# Fitting a nanobody to a helix-turn-helix protein

How do you grip a surface where an aromatic ring sits among charged and polar side chains? A binder has to cover the ring while giving its neighbors something in return for the water they lose. That was the problem at this largely helical site on a DNA-binding helix-turn-helix protein from the Terrabacteria group.

Target sequence: MNKEEWYMKLGNSLFQARRKSGLSQEAVAEKLGVSRQTVSKWETDETVPDICQSKKMAVFYNMTLDDLIDFDLEQNKIQEIIEKRMNLWKKN

Starting nanobody: QVQLVESGGGLVQPRGSLRLSCAASGFTSSIHYVSWYRQAPGKEREMVSTINVRKGIKNYSDSVKGRFTISRDNAKNTVYLHMNSLKPEDTAVYYCNANTDDEEPWGQGTQVTVSS

Here is the predicted structure of the unmutated complex.
Amino acid sequence: MNKEEWYMKLGNSLFQARRKSGLSQEAVAEKLGVSRQTVSKWETDETVPDICQSKKMAVFYNMTLDDLIDFDLEQNKIQEIIEKRMNLWKKN
Amino acid sequence: QVQLVESGGGLVQPRGSLRLSCAASGFTSSIHYVSWYRQAPGKEREMVSTINVRKGIKNYSDSVKGRFTISRDNAKNTVYLHMNSLKPEDTAVYYCNANTDDEEPWGQGTQVTVSS
């Protein structure tokens, strides 16, 4: 998995996990001692949270760190594989 | 400021289809995600689908996967929810919500009723 693909999925995973938890960006920021804009930049892949911040978010969202990071990664990989196989079949 | 207006709700028979629209106005360049939520009578509001408007990454709740599709028309600043194979359980007020640089505003909602 290349670097760009990894970053695309992390921000979306963080956003989806927060939304499932029902917490606002302001609430998460307050719990972490960062600005709301810091949380927003993580969720849009402008910056990456450190491992301690990521673990705290996983706790806030009631999930493991692996689940938080992979919240959307596995789904996107499967979809890309299906699309590539579909395109190969269409060429034939 | 970003304003959202939903439309496209109505009465439909089971296994029918509807397309909902969420039209955005104001500082639309600040929008990162647009989400559809729904709220049935006596229930809490729940997430239905989300799109990352810049990257096109789409997510769906388990209850709608395979039946609903979210999409965006950049030129119209509009996000659509294409609802197929509708069930009475899909009856709810559907709301769109945006994540922006400054706020997460809500639309007013549009009623979808699937007759039994």

The structures and effects on binding described here are a model's predictions, plausible perhaps, but never measured. Residues are numbered sequentially along each chain, without an antibody numbering scheme. Every substitution was in the nanobody, and each design was compared with its parent, the best design up to that point.

1. N59->I replaced a CDR2 asparagine that hydrogen-bonded to target N12, Q16 and D72, while D102->Y replaced a CDR3 residue that grazed target R36. The pair was predicted to weaken binding. The model could not place the nanobody reliably. Isoleucine cannot make asparagine's side-chain hydrogen bonds, but the bulky tyrosine might equally have been responsible.

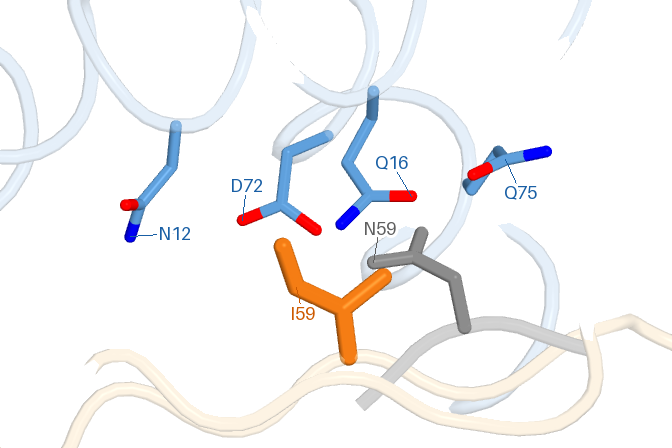
N59->I near target N12, Q16 and D72, with the old side chain in gray, the new one in orange and target residues in blue. Dashes in these pictures mark polar contacts in a single prediction; a bond that most other predictions lack is treated as absent in the text.

2. S35->T enlarged a CDR1 serine that just reached target F15 and R19. N99->D added charge to a CDR3 residue that lay against target F15 and hydrogen-bonded to Q25. Predicted binding went down, and no convincing complex emerged. A carboxylate may be costly to bury beside an aromatic ring, though threonine's effect could not be separated out.

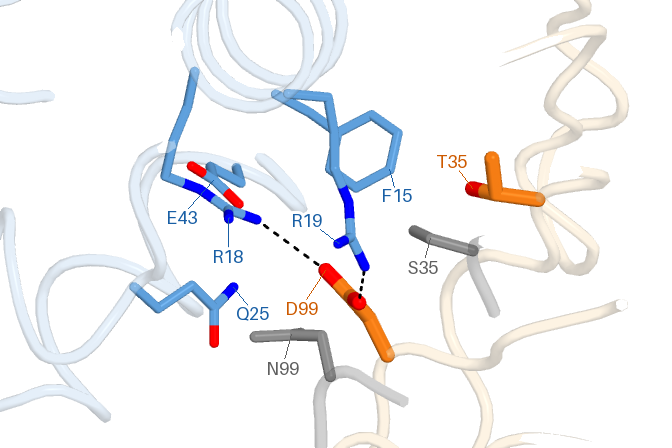
N99->D and S35->T with target F15, R19 and Q25.

3. Y33->F removed the hydroxyl from a CDR1 tyrosine that rested on target N12 and F15 and bonded to the backbone of E43. N59->D altered the partner of target N12, Q16 and D72. Together they lowered predicted affinity and left the binding geometry uncertain. Either the missing hydroxyl or a new negative charge near target D72 could explain this.

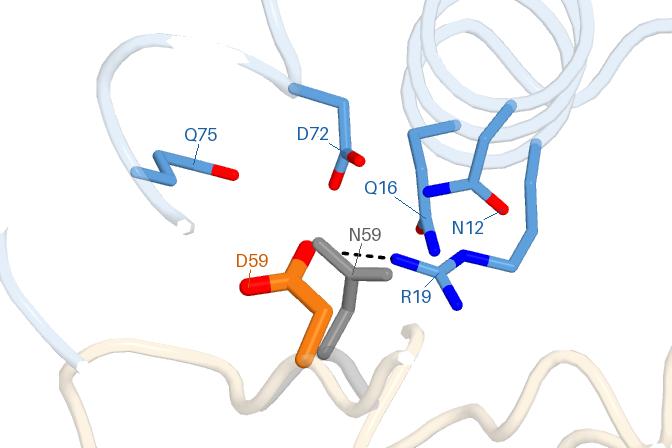
N59->D beside target N12, Q16 and D72.

4. S35->Q and N52->R lengthened side chains that had made only glancing contact, the first with target F15 and R19, the second, from CDR2, with target N12. This was a loss for predicted binding. With no dependable structure to inspect, crowding by either long polar side chain was only a guess.

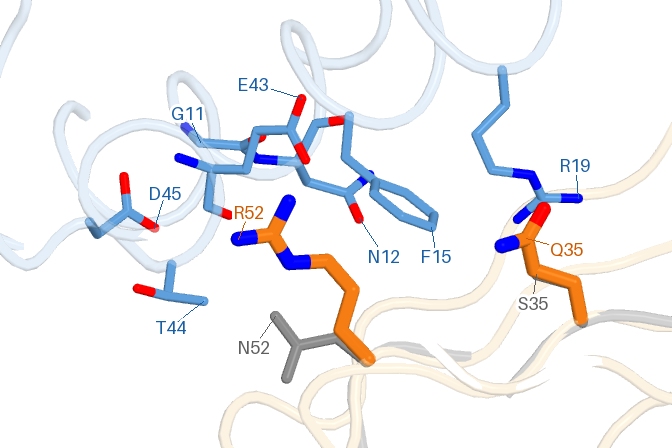
N52->R and S35->Q overlaid on the parent's pose, near target N12, F15 and R19.

5. S35->L put leucine in place of the serine at the edge of target F15 and R19. Our calculations indicated that it favored complex formation. Leucine packed against both residues, while nanobody T50 gave up contact with target F15 and gained a hydrogen bond to Q16. Arginine has a greasy stem below its charged tip, so leucine probably filled a nonpolar space between that stem and the ring. This design became the parent.

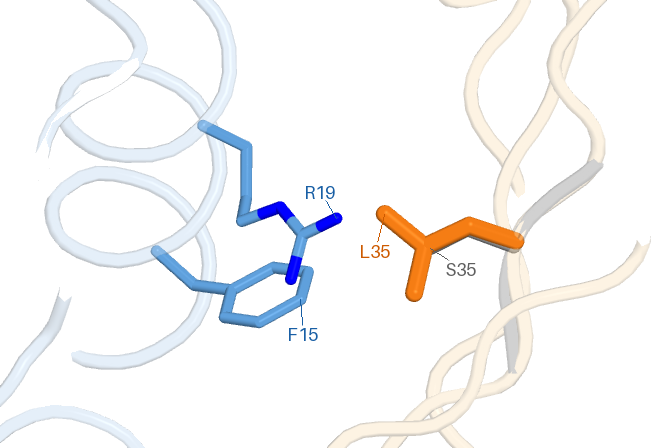
S35->L next to target F15 and R19.

6. H32->N changed a CDR1 histidine resting on target T44, and L35->Y changed the leucine against target F15 and R19. The combination was predicted to weaken binding greatly, and the model found no trustworthy arrangement. Tyrosine may have been too large and rigid for leucine's space, although the histidine was lost too.

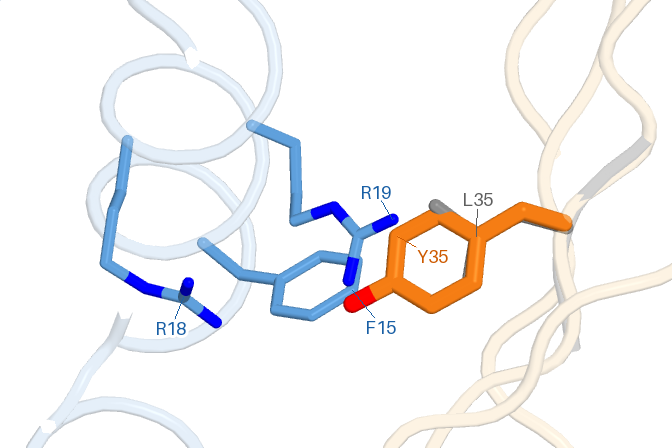
L35->Y superimposed on the parent's pose, with target F15, R18 and R19.

7. Y33->M replaced the tyrosine that, in this parent, packed against target N12 and F15 and hydrogen-bonded to the backbones of N12 and E43. Predicted binding fell sharply, with no reliable placement of the nanobody. Methionine is hydrophobic, but it has neither a flat ring nor a hydroxyl, and this position likely needed at least one of those.

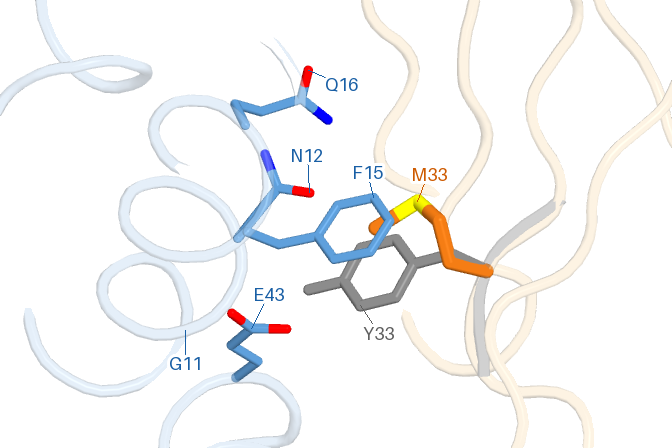
Y33->M laid onto the parent's pose, among target N12, F15 and E43.

8. I57->L reshaped a CDR2 side chain lying on target K9 and N12, and T100->P stiffened CDR3 at a residue that brushed target R36. The pair lowered predicted affinity. Leucine kept the same partners, but the nanobody shifted. Its P100 packed against target F15 and Q25 and made backbone hydrogen bonds to R18 and R19, and its D101 also reached target Q25. Meanwhile, nanobody N59, N97 and N99 lost contacts with target N12, R19 and F15, respectively. The new contacts apparently did not repay the loss of the old ones.

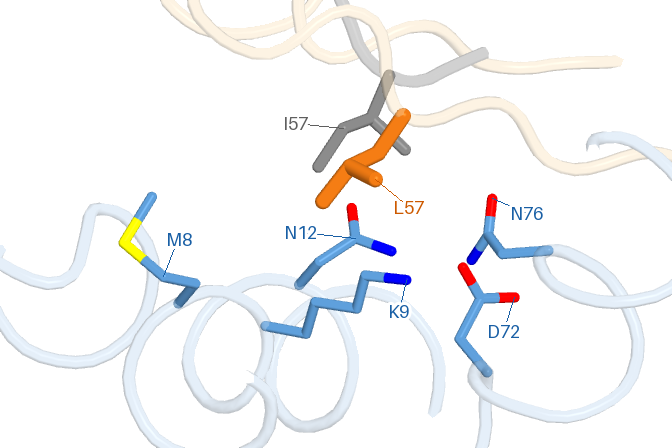
I57->L alongside target M8, K9 and N12.

9. N99->R put a long, positive side chain where asparagine lay against target F15. It was a large loss for predicted binding, and the complex could not be modelled with confidence. Arginine may have crowded the site or been repelled by target R18. Together with design 2, this suggested a preference for something compact and neutral.

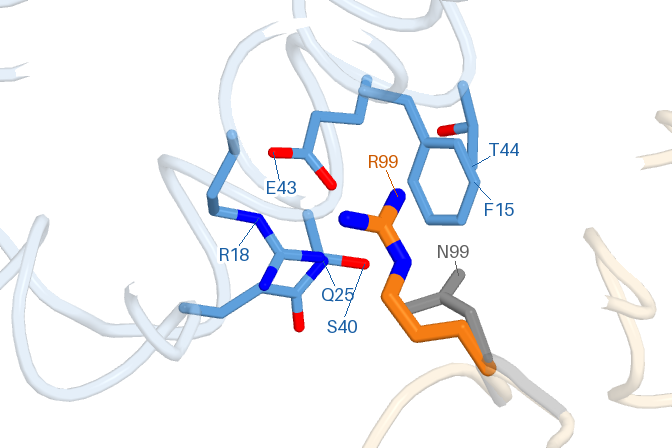
N99->R overlaid on the parent's pose, near target F15, R18 and Q25.

10. Y33->W and L35->N changed CDR1 residues that both touched target F15, the tyrosine also bonding to the target backbone and the leucine also meeting target R19. Our calculations indicated that this strongly disfavored complex formation. No credible binding mode remained. Tryptophan cannot reproduce tyrosine's hydroxyl, and asparagine is a polar stand-in for leucine, so either could have been at fault.

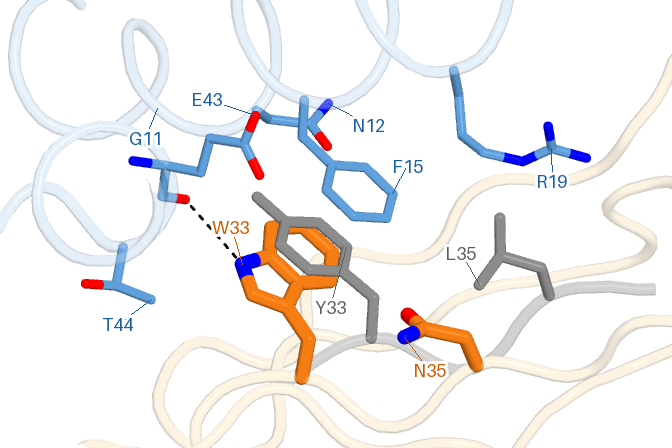
Y33->W and L35->N around target F15, R19 and E43.

11. N59->D, now alone, turned the amide bonded to target N12, Q16 and D72 into a carboxylate. It was predicted to weaken binding severely, leaving the nanobody's position unresolved. The two side chains are nearly the same shape, which pointed to chemistry: aspartate cannot donate a side-chain hydrogen bond and would probably repel target D72.

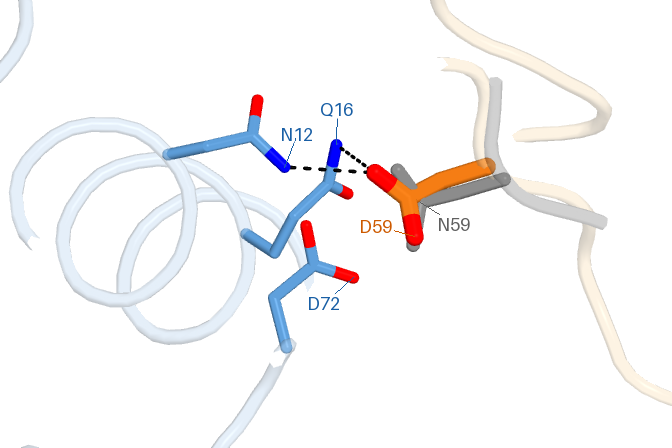
N59->D facing target N12, Q16 and D72.

12. H32->N, by itself, shrank the side chain resting on target T44. Predicted binding went down. Asparagine still touched that threonine, so the contacts offered no clear explanation. The drop was milder than in design 6, suggesting that tyrosine at nanobody position 35 had added to the damage there.

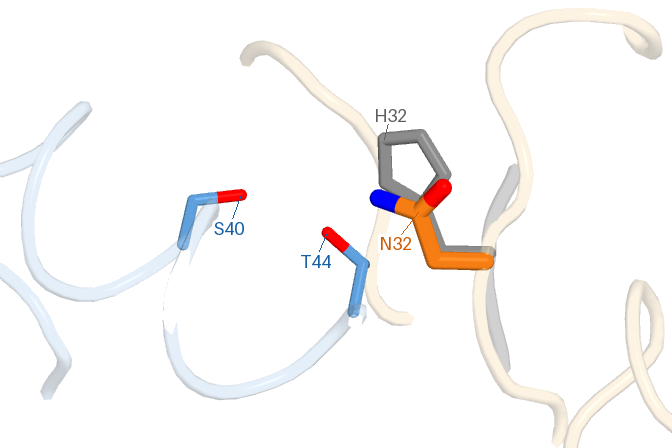
H32->N near target S40 and T44.

13. Y33->F removed only the hydroxyl from the tyrosine that covered target F15 and bonded to the backbones of N12 and E43. This lowered predicted affinity steeply. Phenylalanine packed against target F15 and E43, but the hydrogen bonds were gone. Nearby, nanobody T50 regained target F15, N99 traded that ring for a bond to target R18, and the T100 backbone bonded to target R36. Since neither methionine nor phenylalanine sufficed, the hydroxyl seemed to be an important anchor.

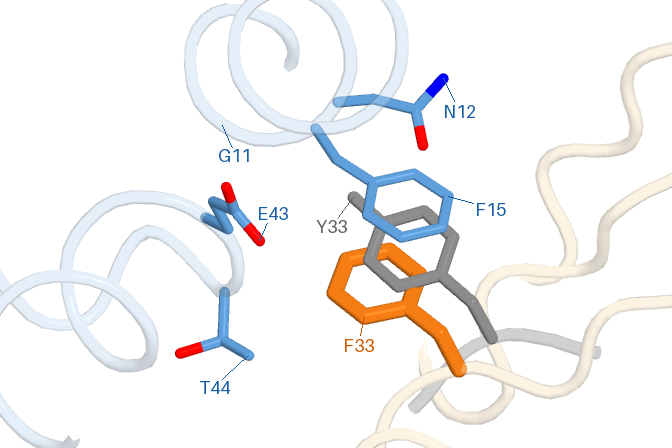
Y33->F with target N12, F15 and E43.

14. Y33->F was paired with N59->E, changing both the tyrosine bonded to the target backbone and the asparagine bonded to target N12, Q16 and D72. This was a loss for predicted binding, though a smaller one than with Y33->F alone. Phenylalanine sat much as before, and glutamate touched target Q16 without hydrogen bonding. The contacts did not explain the softer loss, but glutamate's extra length may have let its charge avoid target D72 in a way aspartate's could not.

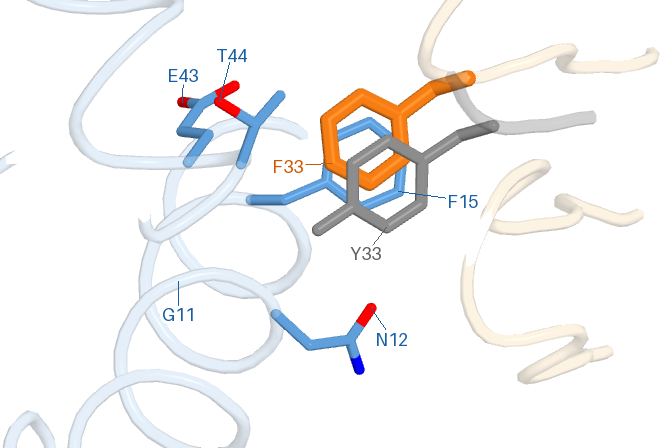
Y33->F among target G11, N12, F15 and E43.

15. N59->S shortened the partner of target N12, Q16 and D72, and E103->D shortened a CDR3 residue with no persistent target contact. Our calculations indicated that the pair favored complex formation. Serine only skimmed target Q16 and D72, aspartate still had no steady partner, and nanobody D62 came near the like-charged target E74. Nothing in those contacts accounted for the gain, but asparagine's hydrogen bonds were evidently dispensable in this combination. Both substitutions passed into the new parent.

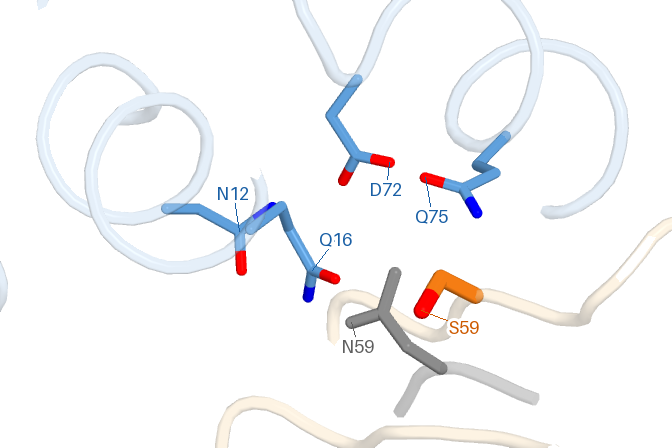
N59->S close to target N12, Q16 and D72.

16. N52->S changed a residue in faint contact with target N12. E104->Y replaced a CDR3 glutamate that formed salt bridges with target R18 and R19, while also lying near the negative target E43. The pair was predicted to weaken binding greatly, and no well-defined complex resulted. Losing the charge that matched the arginines was the likelier cause, though neither substitution was tried alone.

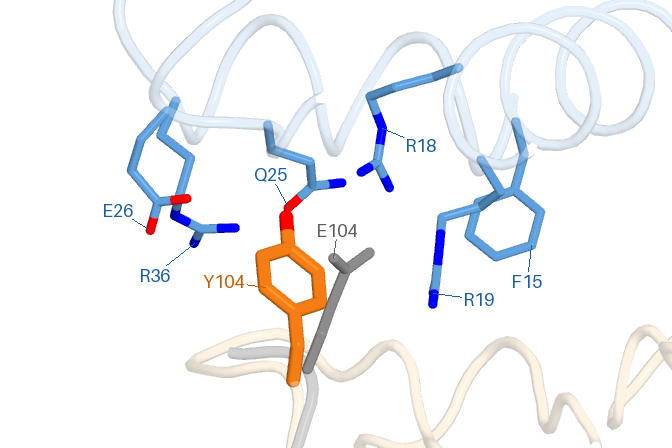
E104->Y superimposed on the parent's pose, near target R18 and R19.

17. V34->M changed a CDR1 residue with no lasting target contact, and S59->N restored asparagine where serine skimmed target Q16 and D72. Predicted binding went up. Asparagine again hydrogen-bonded to target N12, Q16 and D72. Nanobody D62 no longer sat close to target E74, and T50 stopped packing against target Q16. The recovered bonds may have helped, but methionine, still without a steady target contact, could have acted through the nanobody's fold. This design became the parent.

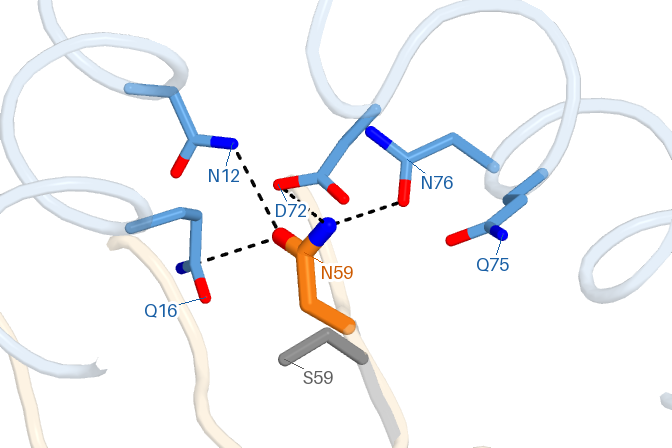
S59->N with target N12, Q16 and D72.

18. L35->S returned serine to the spot against target F15 and R19, and K58->P changed a CDR2 residue with no regular target contact. Together they sharply lowered predicted affinity. Serine only grazed target F15, and proline found no steady partner. Nanobody Y33, T50 and K55 lost hydrogen bonds to target N12, Q16 and M8, respectively. Reopening leucine's space would fit design 5, although proline may also have distorted CDR2.

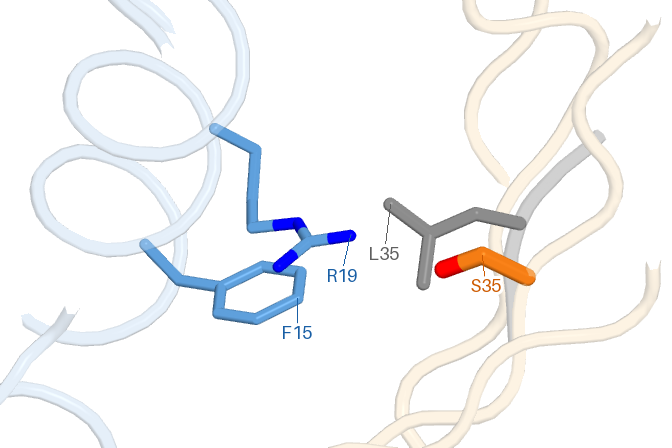
L35->S beside target F15 and R19.

Design 17 was the best overall, with a confidently modelled interface and far better predicted binding than the start. It carried V34->M, S35->L and E103->D, with position 59 back at its original asparagine.

Final nanobody: QVQLVESGGGLVQPRGSLRLSCAASGFTSSIHYMLWYRQAPGKEREMVSTINVRKGIKNYSDSVKGRFTISRDNAKNTVYLHMNSLKPEDTAVYYCNANTDDDEPWGQGTQVTVSS

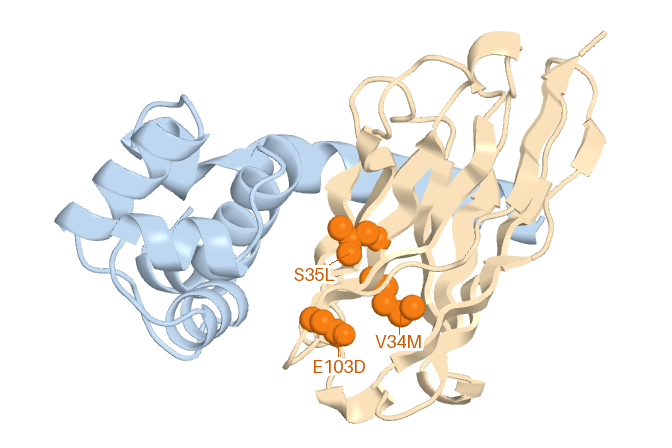
The final complex, with the target in pale blue, the nanobody in pale orange and side chains that differ from the start as orange spheres.

So what did this target want? The predictions favored snug packing around target F15, surrounded by well-matched polar groups. On the nanobody, that meant a medium-sized hydrophobe, leucine, at position 35 against target F15 and R19. It also meant tyrosine at 33, with its ring on target F15 and its hydroxyl able to reach the target backbone. Compact, neutral asparagine suited position 99, and histidine was preferred to asparagine at 32.

Around that center, the favored design kept glutamate at nanobody position 104 for target R18 and R19, and lysine at 55 for target D45, though neither was tested in isolation. Position 59 accommodated a small, neutral, polar side chain, with asparagine making the fuller set of hydrogen bonds. The separate contributions of nanobody M34 and D103 remained unknown.

The predictions argued most clearly against losing the tyrosine at nanobody position 33, or placing aspartate at 59 or arginine at 99. With less certainty, because the substitutions came in pairs, they also disfavored polar or oversized residues at 35 and prolines at 58 or 100.